Designing an antibody Fv against a Streptomyces DUF2171 domain-containing protein

The starting design is an antibody Fv that sits across strands, loops and a helix of its target, a DUF2171 domain-containing protein from Streptomyces.

Target sequence: MTHGEPTGPAAFAPERGSFAVDGRDGRVGRVMGHVGPSVQLRPPGGGTEWDCPLELLKVAQPADVLRARLSEVNWEGQLPR

Starting design: VH: EVKLLESGPGLVAPSESLSITCTISGFSLSNPIVSWIRQPPGKGLEWLGVIWERGNTDFNSLFKSRLSITRDNSKSQVFLEMDSLQTDDTAMYYCAKEDKNDNLQYWGQGTSVTVSS VL: EIVMTQSPKFMSTSIGDRVNITCKATQNVVGLITWYQQKPGQSPQALIFLGAKHFTGVPARFTGSGSGTDFTLTINNVKSEDLADYFCLQDDGPQKTFGSGTKLEIK

Modelled complex:
């Protein structure tokens, strides 16, 4: 995470392993690394990782992570209501 | 049914290296996400590191310089290497696999490692 | 690194009691936490994920609550088989971190 940027949304630079929201479509992912001006995001439960420009990332809130992970719960014999 | 089994040396001399194998069986035929965890006698759980489905790794910063995690998918095995062991590295060592919901749900029974002269 | 501090370290209780075990994080845990039970001589077993959801087979008397930095595992109507160590786990950031642990004994 770098310093010297404004404290607003444009200063958001999530650490590897933390969650973020892709501001383009609301997808939630875990940061797996940085690729140039983008971060690579892993979807909850796995699958194809994708790149999101750093400036389009939003801070993930607990509700975002809960929502995204609940959509994946039903495989282990636990079905969401 | 997913099962994990750790296999290690039991006894290691101080300053030597530890090598533990986690063998995974059951429905998990993909590249499993596996963490290593240890538990010193009478103490809590310490997460050591993880190998992700793509083969990249992350480690506990306190141990990072001494750890390596690798995988052989043809044998369904994950390996922990740890260097420069001291007596306070004596612990039960576990491997654990994540479920599809990203939880550490499947644990091996553990293998005991004692570091002693 | 996010440090997870559990309270109490040790608790002695009676069958039928209600027990609260807390985890406090040094910073917000966005990914929510998981609770584990470790009975004597056994590997940890998962109880609660996403702060409050039950793994399959976990009795309803185990409940999870809290968010942000403060999380609680509640055991209602304690039974003899609840004798165990209990751990929380956070998975928000570069490292996973277990809580310091709580040993529950039954009088």
């Amino acid at each position: 995470m770098t310093h010297g940027e404004p404290t607003g949304p444009a200063a958001f630079a999530p650490e590897r392993g933390s969650f973020a929201v892709d501001g383009r479509d609301g997808r939630v992912g875990r940061v797996m690394g940085h690729v140039g001006p983008s971060v690579q995001l892993r979807p909850p439960g796995g699958g194809t990782e994708w790149d999101c420009p750093l400036e389009l990332l939003k801070v993930a809130q607990p509700a975002d992570v809960l929502r995204a992970r609940l959509s994946e719960v039903n495989w282990e014999g636990q079905l969401p209501r | 049914e997913v099962k994990l089994l750790e296999s290690g040396p039991g006894l290691v001399a101080p300053s030597e290296s530890l090598s533990i194998t986690c063998t995974i069986s059951g429905f998990s035929l993909s590249n499993p996400i596996v963490s290593w965890i240890r538990q010193p006698p009478g103490k809590g759980l310490e997460w050591l590191g993880v190998i992700w489905e793509r083969g990249n790794t992350d480690f506990n910063s306190l141990f990072k310089s001494r750890l390596s995690i690798t995988r052989d998918n043809s044998k369904s095995q994950v390996f922990l290497e740890m260097d420069s062991l001291q007596t306070d590295d004596t612990a039960m060592y576990y491997c654990a696999k994540e479920d599809k919901n990203d939880n550490l749900q499947y644990w091996g029974q553990g293998t005991s490692v004692t570091v002693s002269s | 690194e996010i440090v997870m501090t559990q309270s109490p370290k040790f608790m002695s209780t009676s069958i039928g009691d209600r027990v609260n075990i807390t985890c406090k994080a040094t910073q917000n845990v966005v990914g929510l936490i998981t609770w584990y039970q470790q009975k004597p001589g056994q590997s940890p077993q998962a109880l609660i994920f996403l702060g409050a959801k039950h793994f399959t087979g976990v009795p309803a008397r185990f409940t999870g609550s809290g968010s942000g930095t403060d999380f609680t595992l509640t055991i209602n109507n304690v039974k003899s088989e609840d004798l165990a160590d209990y751990f929380c786990l956070q998975d928000d950031g570069p490292q996973k971190t277990f809580g310091s642990g709580t040993k529950l004994e039954i009088k």

All structures and binding changes here are computed predictions, not measurements. Numbering is sequential along each chain; binder residues are marked VH or VL, and unmarked residues belong to the target.

VH W52 rests against the target's R30, M32 and R42. Around it, salt bridges join VH E53 and VH D102 to R42, VH R54 to E49, VH D58 to R16, and VL D91 to R30. VL also covers the largely nonpolar helical face from P62 to V73. Each round modifies the baseline, the best design so far.

Round 1. VH D99K/N101R is combined with VL F49Y. VH D99 has no stable target contact, VH N101 hydrogen-bonds to R69 through its backbone, and both VH N101 and VL F49 touch V73. Predicted binding is greatly reduced, and the variant cannot be placed reliably. Added positive charge may suit this arginine-rich site poorly.

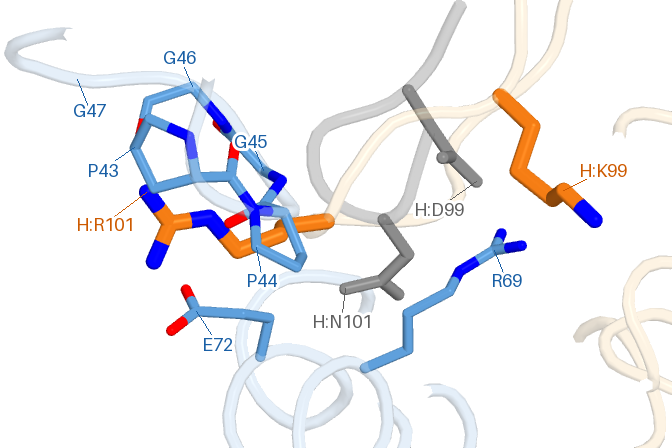
VH N101R/D99K overlaid on the baseline pose near G45, R69 and E72, with old side chains gray, new ones orange and target residues blue. Each close-up shows one of several predicted models, with close polar atoms joined by dashes; a bond that most other predictions lack is treated as absent in the text.

Round 2. VH D99N accompanies VL F55V/G93I/P94E. VL G93 shares a backbone hydrogen bond with G17, while VL F55 grazes Q78 and VL P94 grazes E15 to G17. Predicted affinity falls sharply, with no dependable binding geometry. Replacing glycine and proline together could reshape CDR-L3.

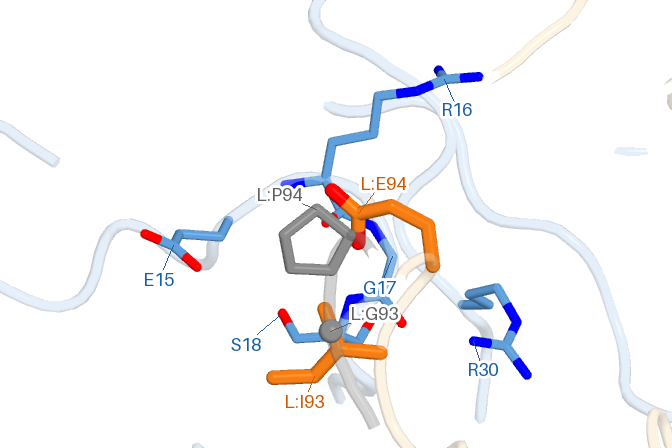
VL G93I/P94E overlaid on the baseline pose near E15, R16, G17 and S18.

Round 3. VH N56V/N101V/Y106N comes with VL G93L. VH N56 brushes R16 and M32, VH Y106 has no lasting contact, VH N101 meets R69 and V73, and VL G93 bonds to G17. The set is computed to be strongly unfavorable. Its placement is uncertain, so contacts cannot explain the loss.

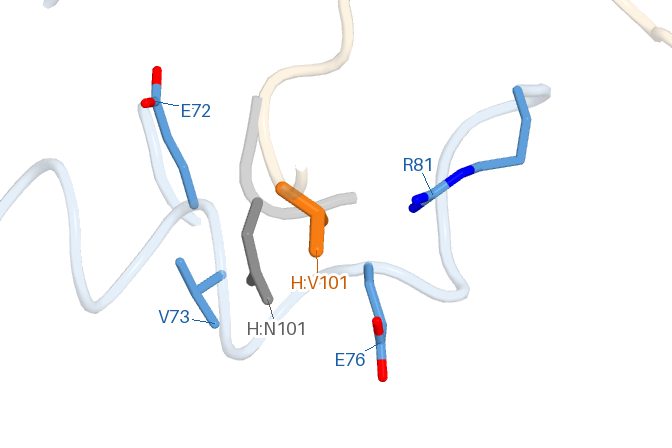
VH N101V with the target's E72, V73, E76 and R81.

Round 4. VH D99G/N101A/D102N joins VL V30Y. VH N101 touches R69 and V73, VH D102 engages R42 and the G45 backbone, and VL V30 lies against A60, Q61, P62 and V65. The modelled interaction gets much weaker, and no clear arrangement emerges. Neutralizing a salt-bridge partner or crowding the helix with tyrosine may contribute.

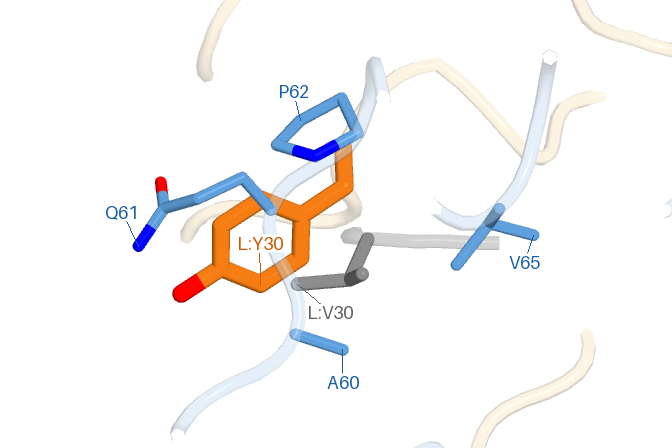
VL V30Y overlaid on the baseline pose beside A60, Q61, P62 and V65.

Round 5. VH N56F/D99E is paired with VL V30A. Of the original residues, VL V30 makes the main contact, around P62, while VH N56 only skims R16 and M32. The combination is predicted to diminish binding greatly. Without a trustworthy structure, the cause remains open.

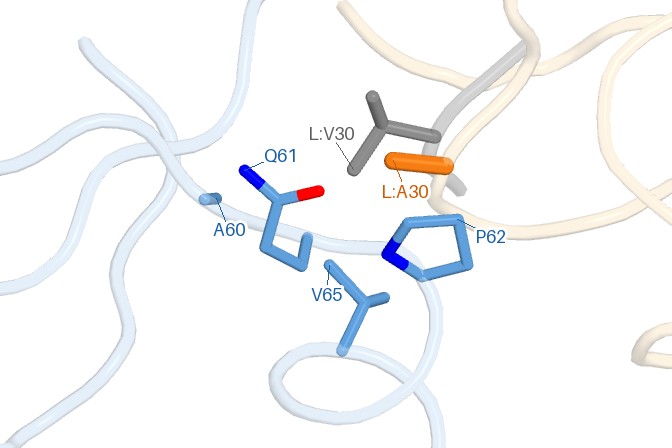
VL V30A overlaid on the baseline pose beside A60, Q61, P62 and V65.

Round 6. The substitutions are VH K100W/N103D and VL F49A/D92E. VH N103 hydrogen-bonds to R69 and VL F49 covers V73; VH K100 grazes G45 and E76, and VL D92 grazes G17 to F19. Predicted affinity falls steeply, and the new contacts are unresolved. Uncovering V73 while adding bulk to CDR-H3 might spoil the fit.

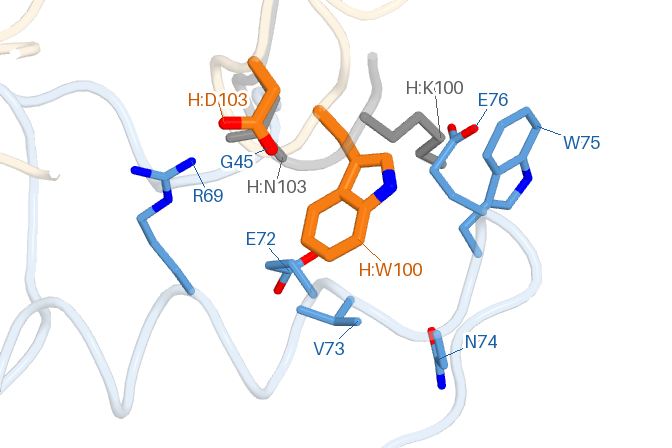
VH K100W/N103D overlaid on the baseline pose near G45, R69, E72 and E76.

Round 7. VH W52Q/T57Y/N101Y alters, respectively, the packing against R30, M32 and R42, a faint contact with R16, and contacts with R69 and V73. Predicted binding is severely reduced, with no reliable orientation. Losing tryptophan is a plausible cause, since its broad ring suits arginine and methionine side chains.

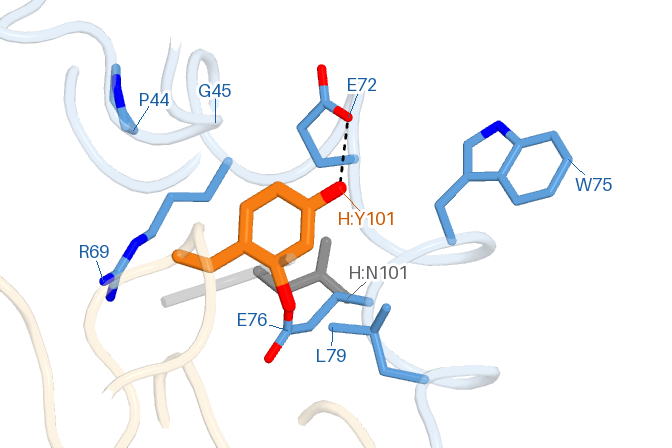
VH N101Y with the target's P44, G45, R69, E72 and W75.

Round 8. VH R54K/N56L/D102P comes with VL L50F. VH R54 pairs with E49 and VH D102 with R42, VH N56 skims R16 and M32, and VL L50 nestles against L66, R69 and L70. The modelled interaction gets far weaker, leaving the complex poorly defined. Proline removes a charge and may also distort CDR-H3.

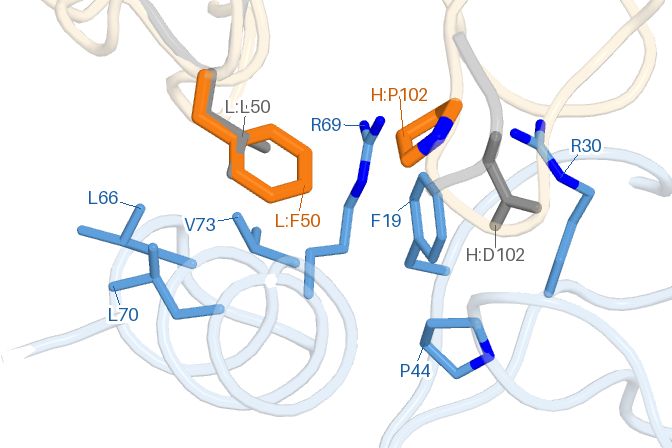
VH D102P and VL L50F overlaid on the baseline pose near R30, P44, L66, R69 and L70.

Round 9. VL L32R/K53R/F55D replaces residues that touch L66, L70 and, faintly, Q78. The set is computed to be highly unfavorable, and no convincing placement is found. Arginine may be a poor replacement for leucine beside the nonpolar L66.

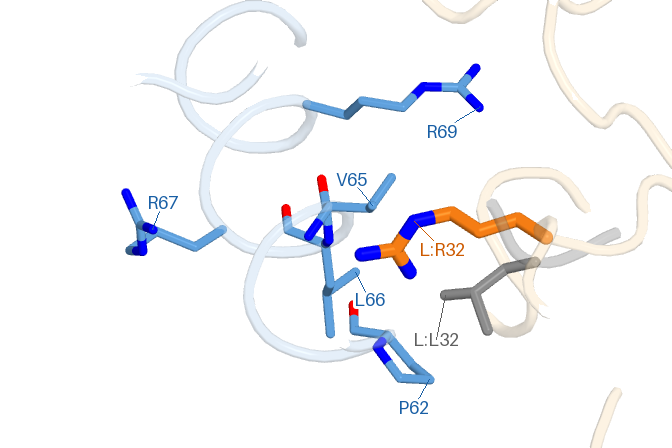
VL L32R overlaid on the baseline pose near P62, V65, L66 and R69.

Round 10. VH D99Y/N103S joins VL L50I. VH D99 lacks a steady partner, VH N103 bonds to R69, and VL L50 meets L66, R69 and L70. Predicted affinity falls a long way, and the geometry is uncertain. The shorter serine might miss R69, or isoleucine's different branching might fit the helix less well.

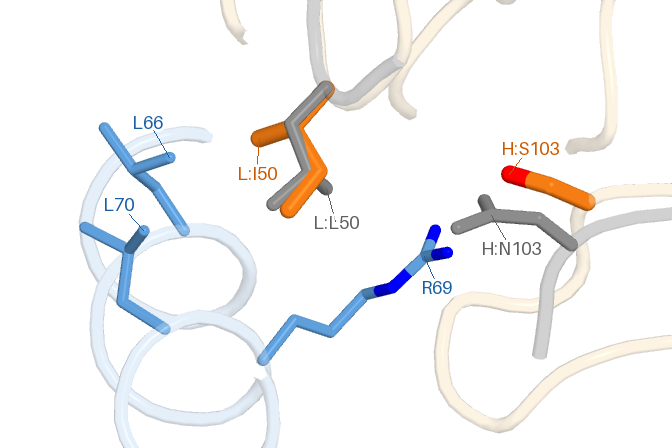
VL L50I and VH N103S overlaid on the baseline pose near L66, R69 and L70.

Round 11. VH W52Q/K100T accompanies VL F55H/P94D. VH W52 lies across R30, M32 and R42, whereas the other three make only glancing contacts. These changes are predicted to diminish binding sharply. No dependable structure results, but removing the tryptophan is again a reasonable suspect.

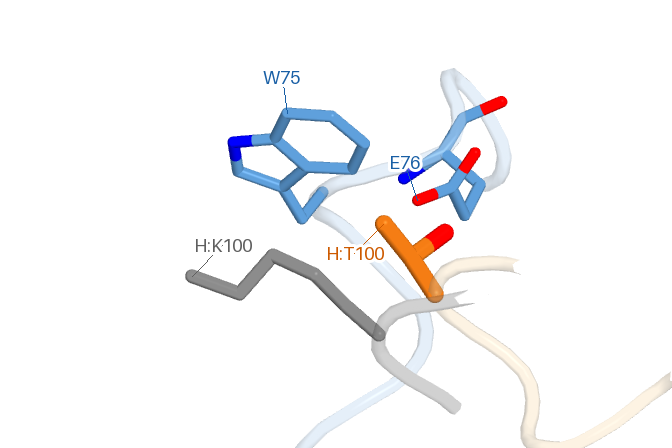
VH K100T overlaid on the baseline pose near W75 and E76.

Round 12. VH N101F is combined with VL K53L/D92W. VH N101 meets R69 and V73, VL K53 rests on L70, and VL D92 grazes G17, S18 and F19. Predicted affinity rises greatly, and all three substitutions enter the baseline. The Fv shifts on the target. VH F101 keeps the backbone hydrogen bond to R69 and fits against G45, R69, E72 and V73. VL L53 reaches V73, and VL W92 spreads over F19, A60, Q61, P62 and V65. VH K100 gains contact with G45, a backbone hydrogen bond with G46 and a salt bridge to E72, although some contacts disappear, including the VH D102 bond to G45. The aromatic rings probably bury surface that the small polar residues left open, but no single substitution can take the credit.

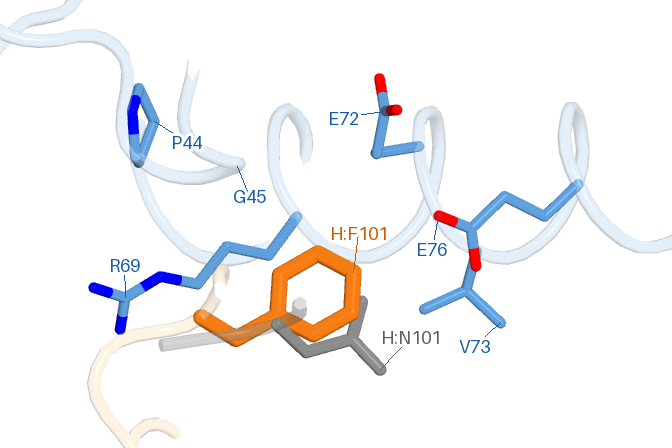
VH N101F with the target's G45, R69, E72 and V73.

Round 13. VH E53R/R54Y/K100S comes with VL L50G. VH E53 forms a salt bridge with R42, VH R54 with E49, and VH K100 with E72 and E76; VL L50 covers L66, R69 and L70. Predicted binding is greatly reduced, and the variant has no well-defined position. Breaking those charge pairs while stripping a side chain from the helix contact is a likely explanation.

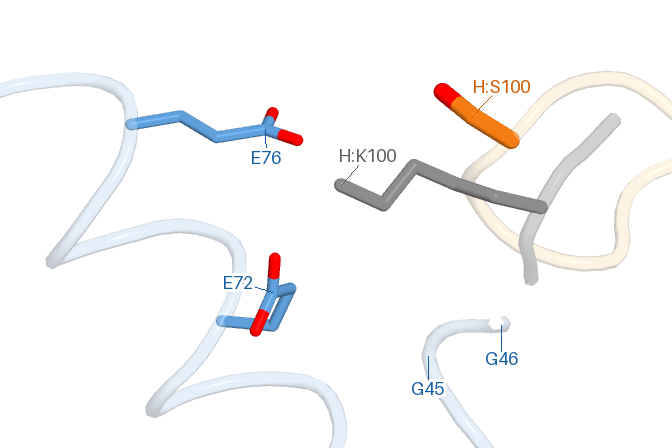
VH K100S overlaid on the baseline pose near G45, G46, E72 and E76.

Round 14. VH R54N/F101L joins VL L50M. VH R54 pairs with E49, VH F101 sits among G45, R69, E72 and V73, and VL L50 meets L66, R69 and L70. The modelled interaction gets much weaker. VL M50 keeps the same partners, but VH N54 only brushes M32, Q40 and E49. VH L101 trades G45 and V73 for L79, and VH K100 loses its bonds to G46 and E72. The missing salt bridges and aromatic ring may both matter.

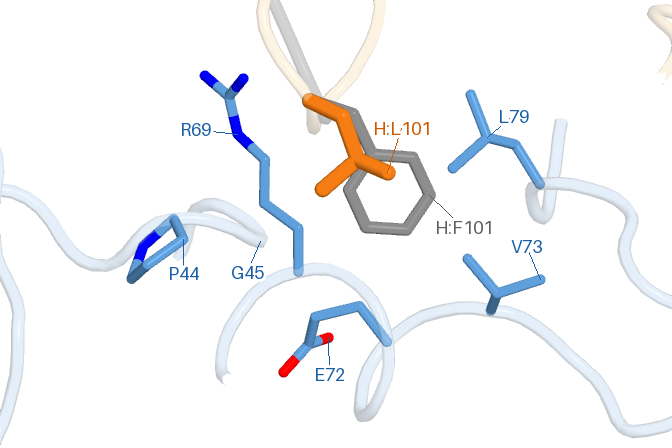
VH F101L with the target's G45, R69, E72, V73 and L79.

Round 15. VH N56S/D58V is paired with VL V30A/K96F. VH N56 grazes M32, VH D58 forms a salt bridge with R16, VL V30 touches P62 and A63, and VL K96 sits near the likewise positive R30. Predicted binding is improved, and all four substitutions are carried forward. VH S56 contacts M32 and hydrogen-bonds to its backbone, while VH V58 still touches R16 without the charge pair. VL A30 meets P62 and L66, VL F96 lies against R30, and the VL D91 backbone regains a hydrogen bond to R30. Exchanging repulsion for aromatic packing at R30 plausibly helps. VL V30A also appears in round 5, a reminder that a group's outcome is no verdict on each member.

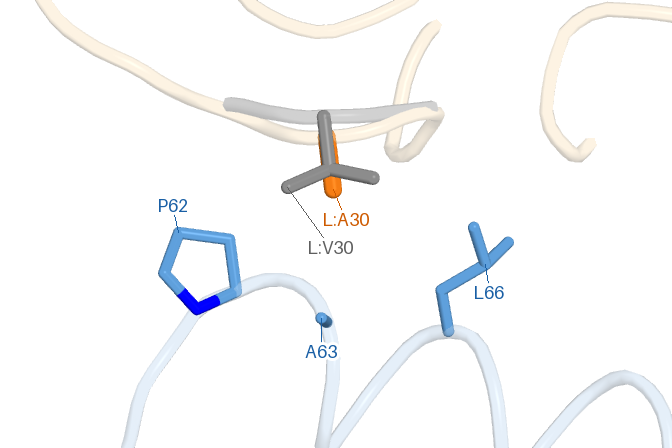
VL V30A with the target's P62, A63 and L66.

Round 16. VH T57V accompanies VL L53M/D91E. The VH T57 backbone bonds to R16, VL L53 touches V73, and VL D91 has a backbone bond to R30 and a salt bridge to R69. Predicted binding is essentially unchanged, so the baseline stays. Both backbone bonds survive, as such bonds often do when side chains change. VL E91 loses the salt bridge, VL M53 only skims L70 and V73, and VL N28 takes over the P62 contact from VL L32. The lost contacts may be dispensable or offset elsewhere.

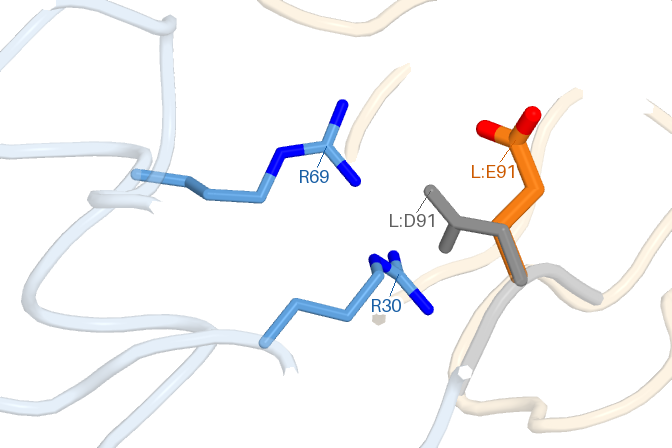
VL D91E with the target's R30 and R69.

Round 17. VH V58M/F101Y comes with VL L32D/G93L. VH V58 touches R16, VH F101 sits between G45 and the helix, VL L32 covers P62, V65 and L66, and VL G93 grazes G17 and R30. Predicted affinity falls. VH M58 keeps R16, VL D32 forms a salt bridge with R69, and VL L93 reaches S18. However, VH Y101 no longer meets G45, VH S56 loses M32, and VL A30 loses L66. The new salt bridge probably fails to repay the nonpolar packing given up.

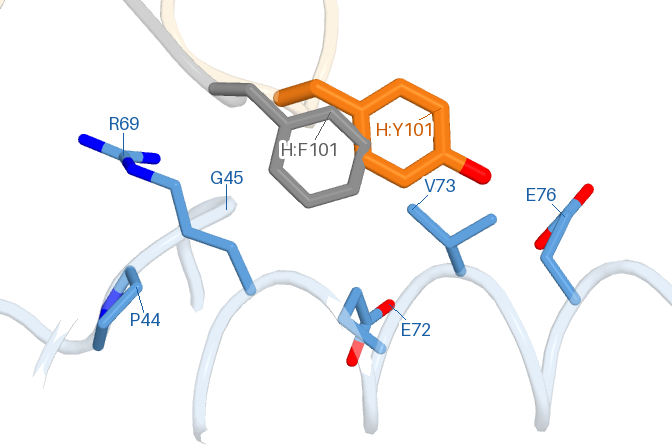
VH F101Y with the target's G45, R69, E72 and V73.

The best design overall comes from round 15, with predicted binding greatly improved over the start. It carries VH N56S/D58V/N101F and VL V30A/K53L/D92W/K96F.

Final design: VH: EVKLLESGPGLVAPSESLSITCTISGFSLSNPIVSWIRQPPGKGLEWLGVIWERGSTVFNSLFKSRLSITRDNSKSQVFLEMDSLQTDDTAMYYCAKEDKFDNLQYWGQGTSVTVSS VL: EIVMTQSPKFMSTSIGDRVNITCKATQNVAGLITWYQQKPGQSPQALIFLGALHFTGVPARFTGSGSGTDFTLTINNVKSEDLADYFCLQDWGPQFTFGSGTKLEIK

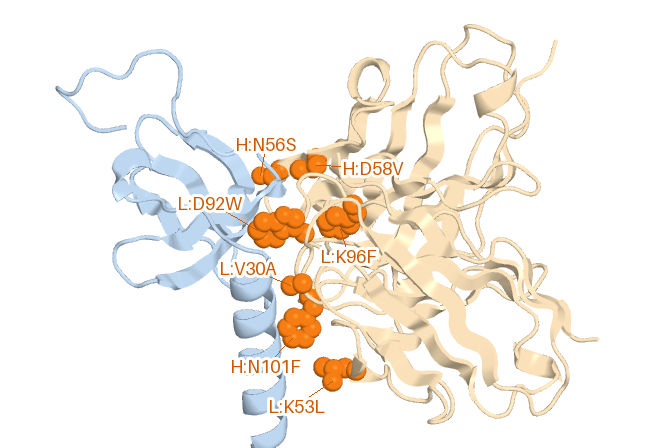
The whole final complex, with the target pale blue, the binder pale orange and side chains that differ from the start as orange spheres.

What does this target want? Every round changes several residues, so preferences at single positions are inferences. The predictions favor aromatic anchors: VH W52 against R30, M32 and R42, VH F101 between G45 and the helix, VL W92 over F19 and the helix's start, and VL F96 against R30. Along the helix they favor aliphatic side chains, with VL A30, VL L32, VL L50 and VL L53 covering P62 to V73.

They also favor polar groups with matching partners: acidic VH D102 among R30, R42 and R69, basic VH K100 beside E72 and E76, VH R54 next to E49, and small VH S56 at the M32 backbone. They argue against positive charge near R30, charged residues at VL 32, and replacing VH W52 or VL L50. Neither leucine nor tyrosine at VH 101 appears in a favorable set. Every set altering VH D99 is predicted to diminish binding greatly, although that residue has no stable target contact, so it may support the loop's shape and is safest left alone.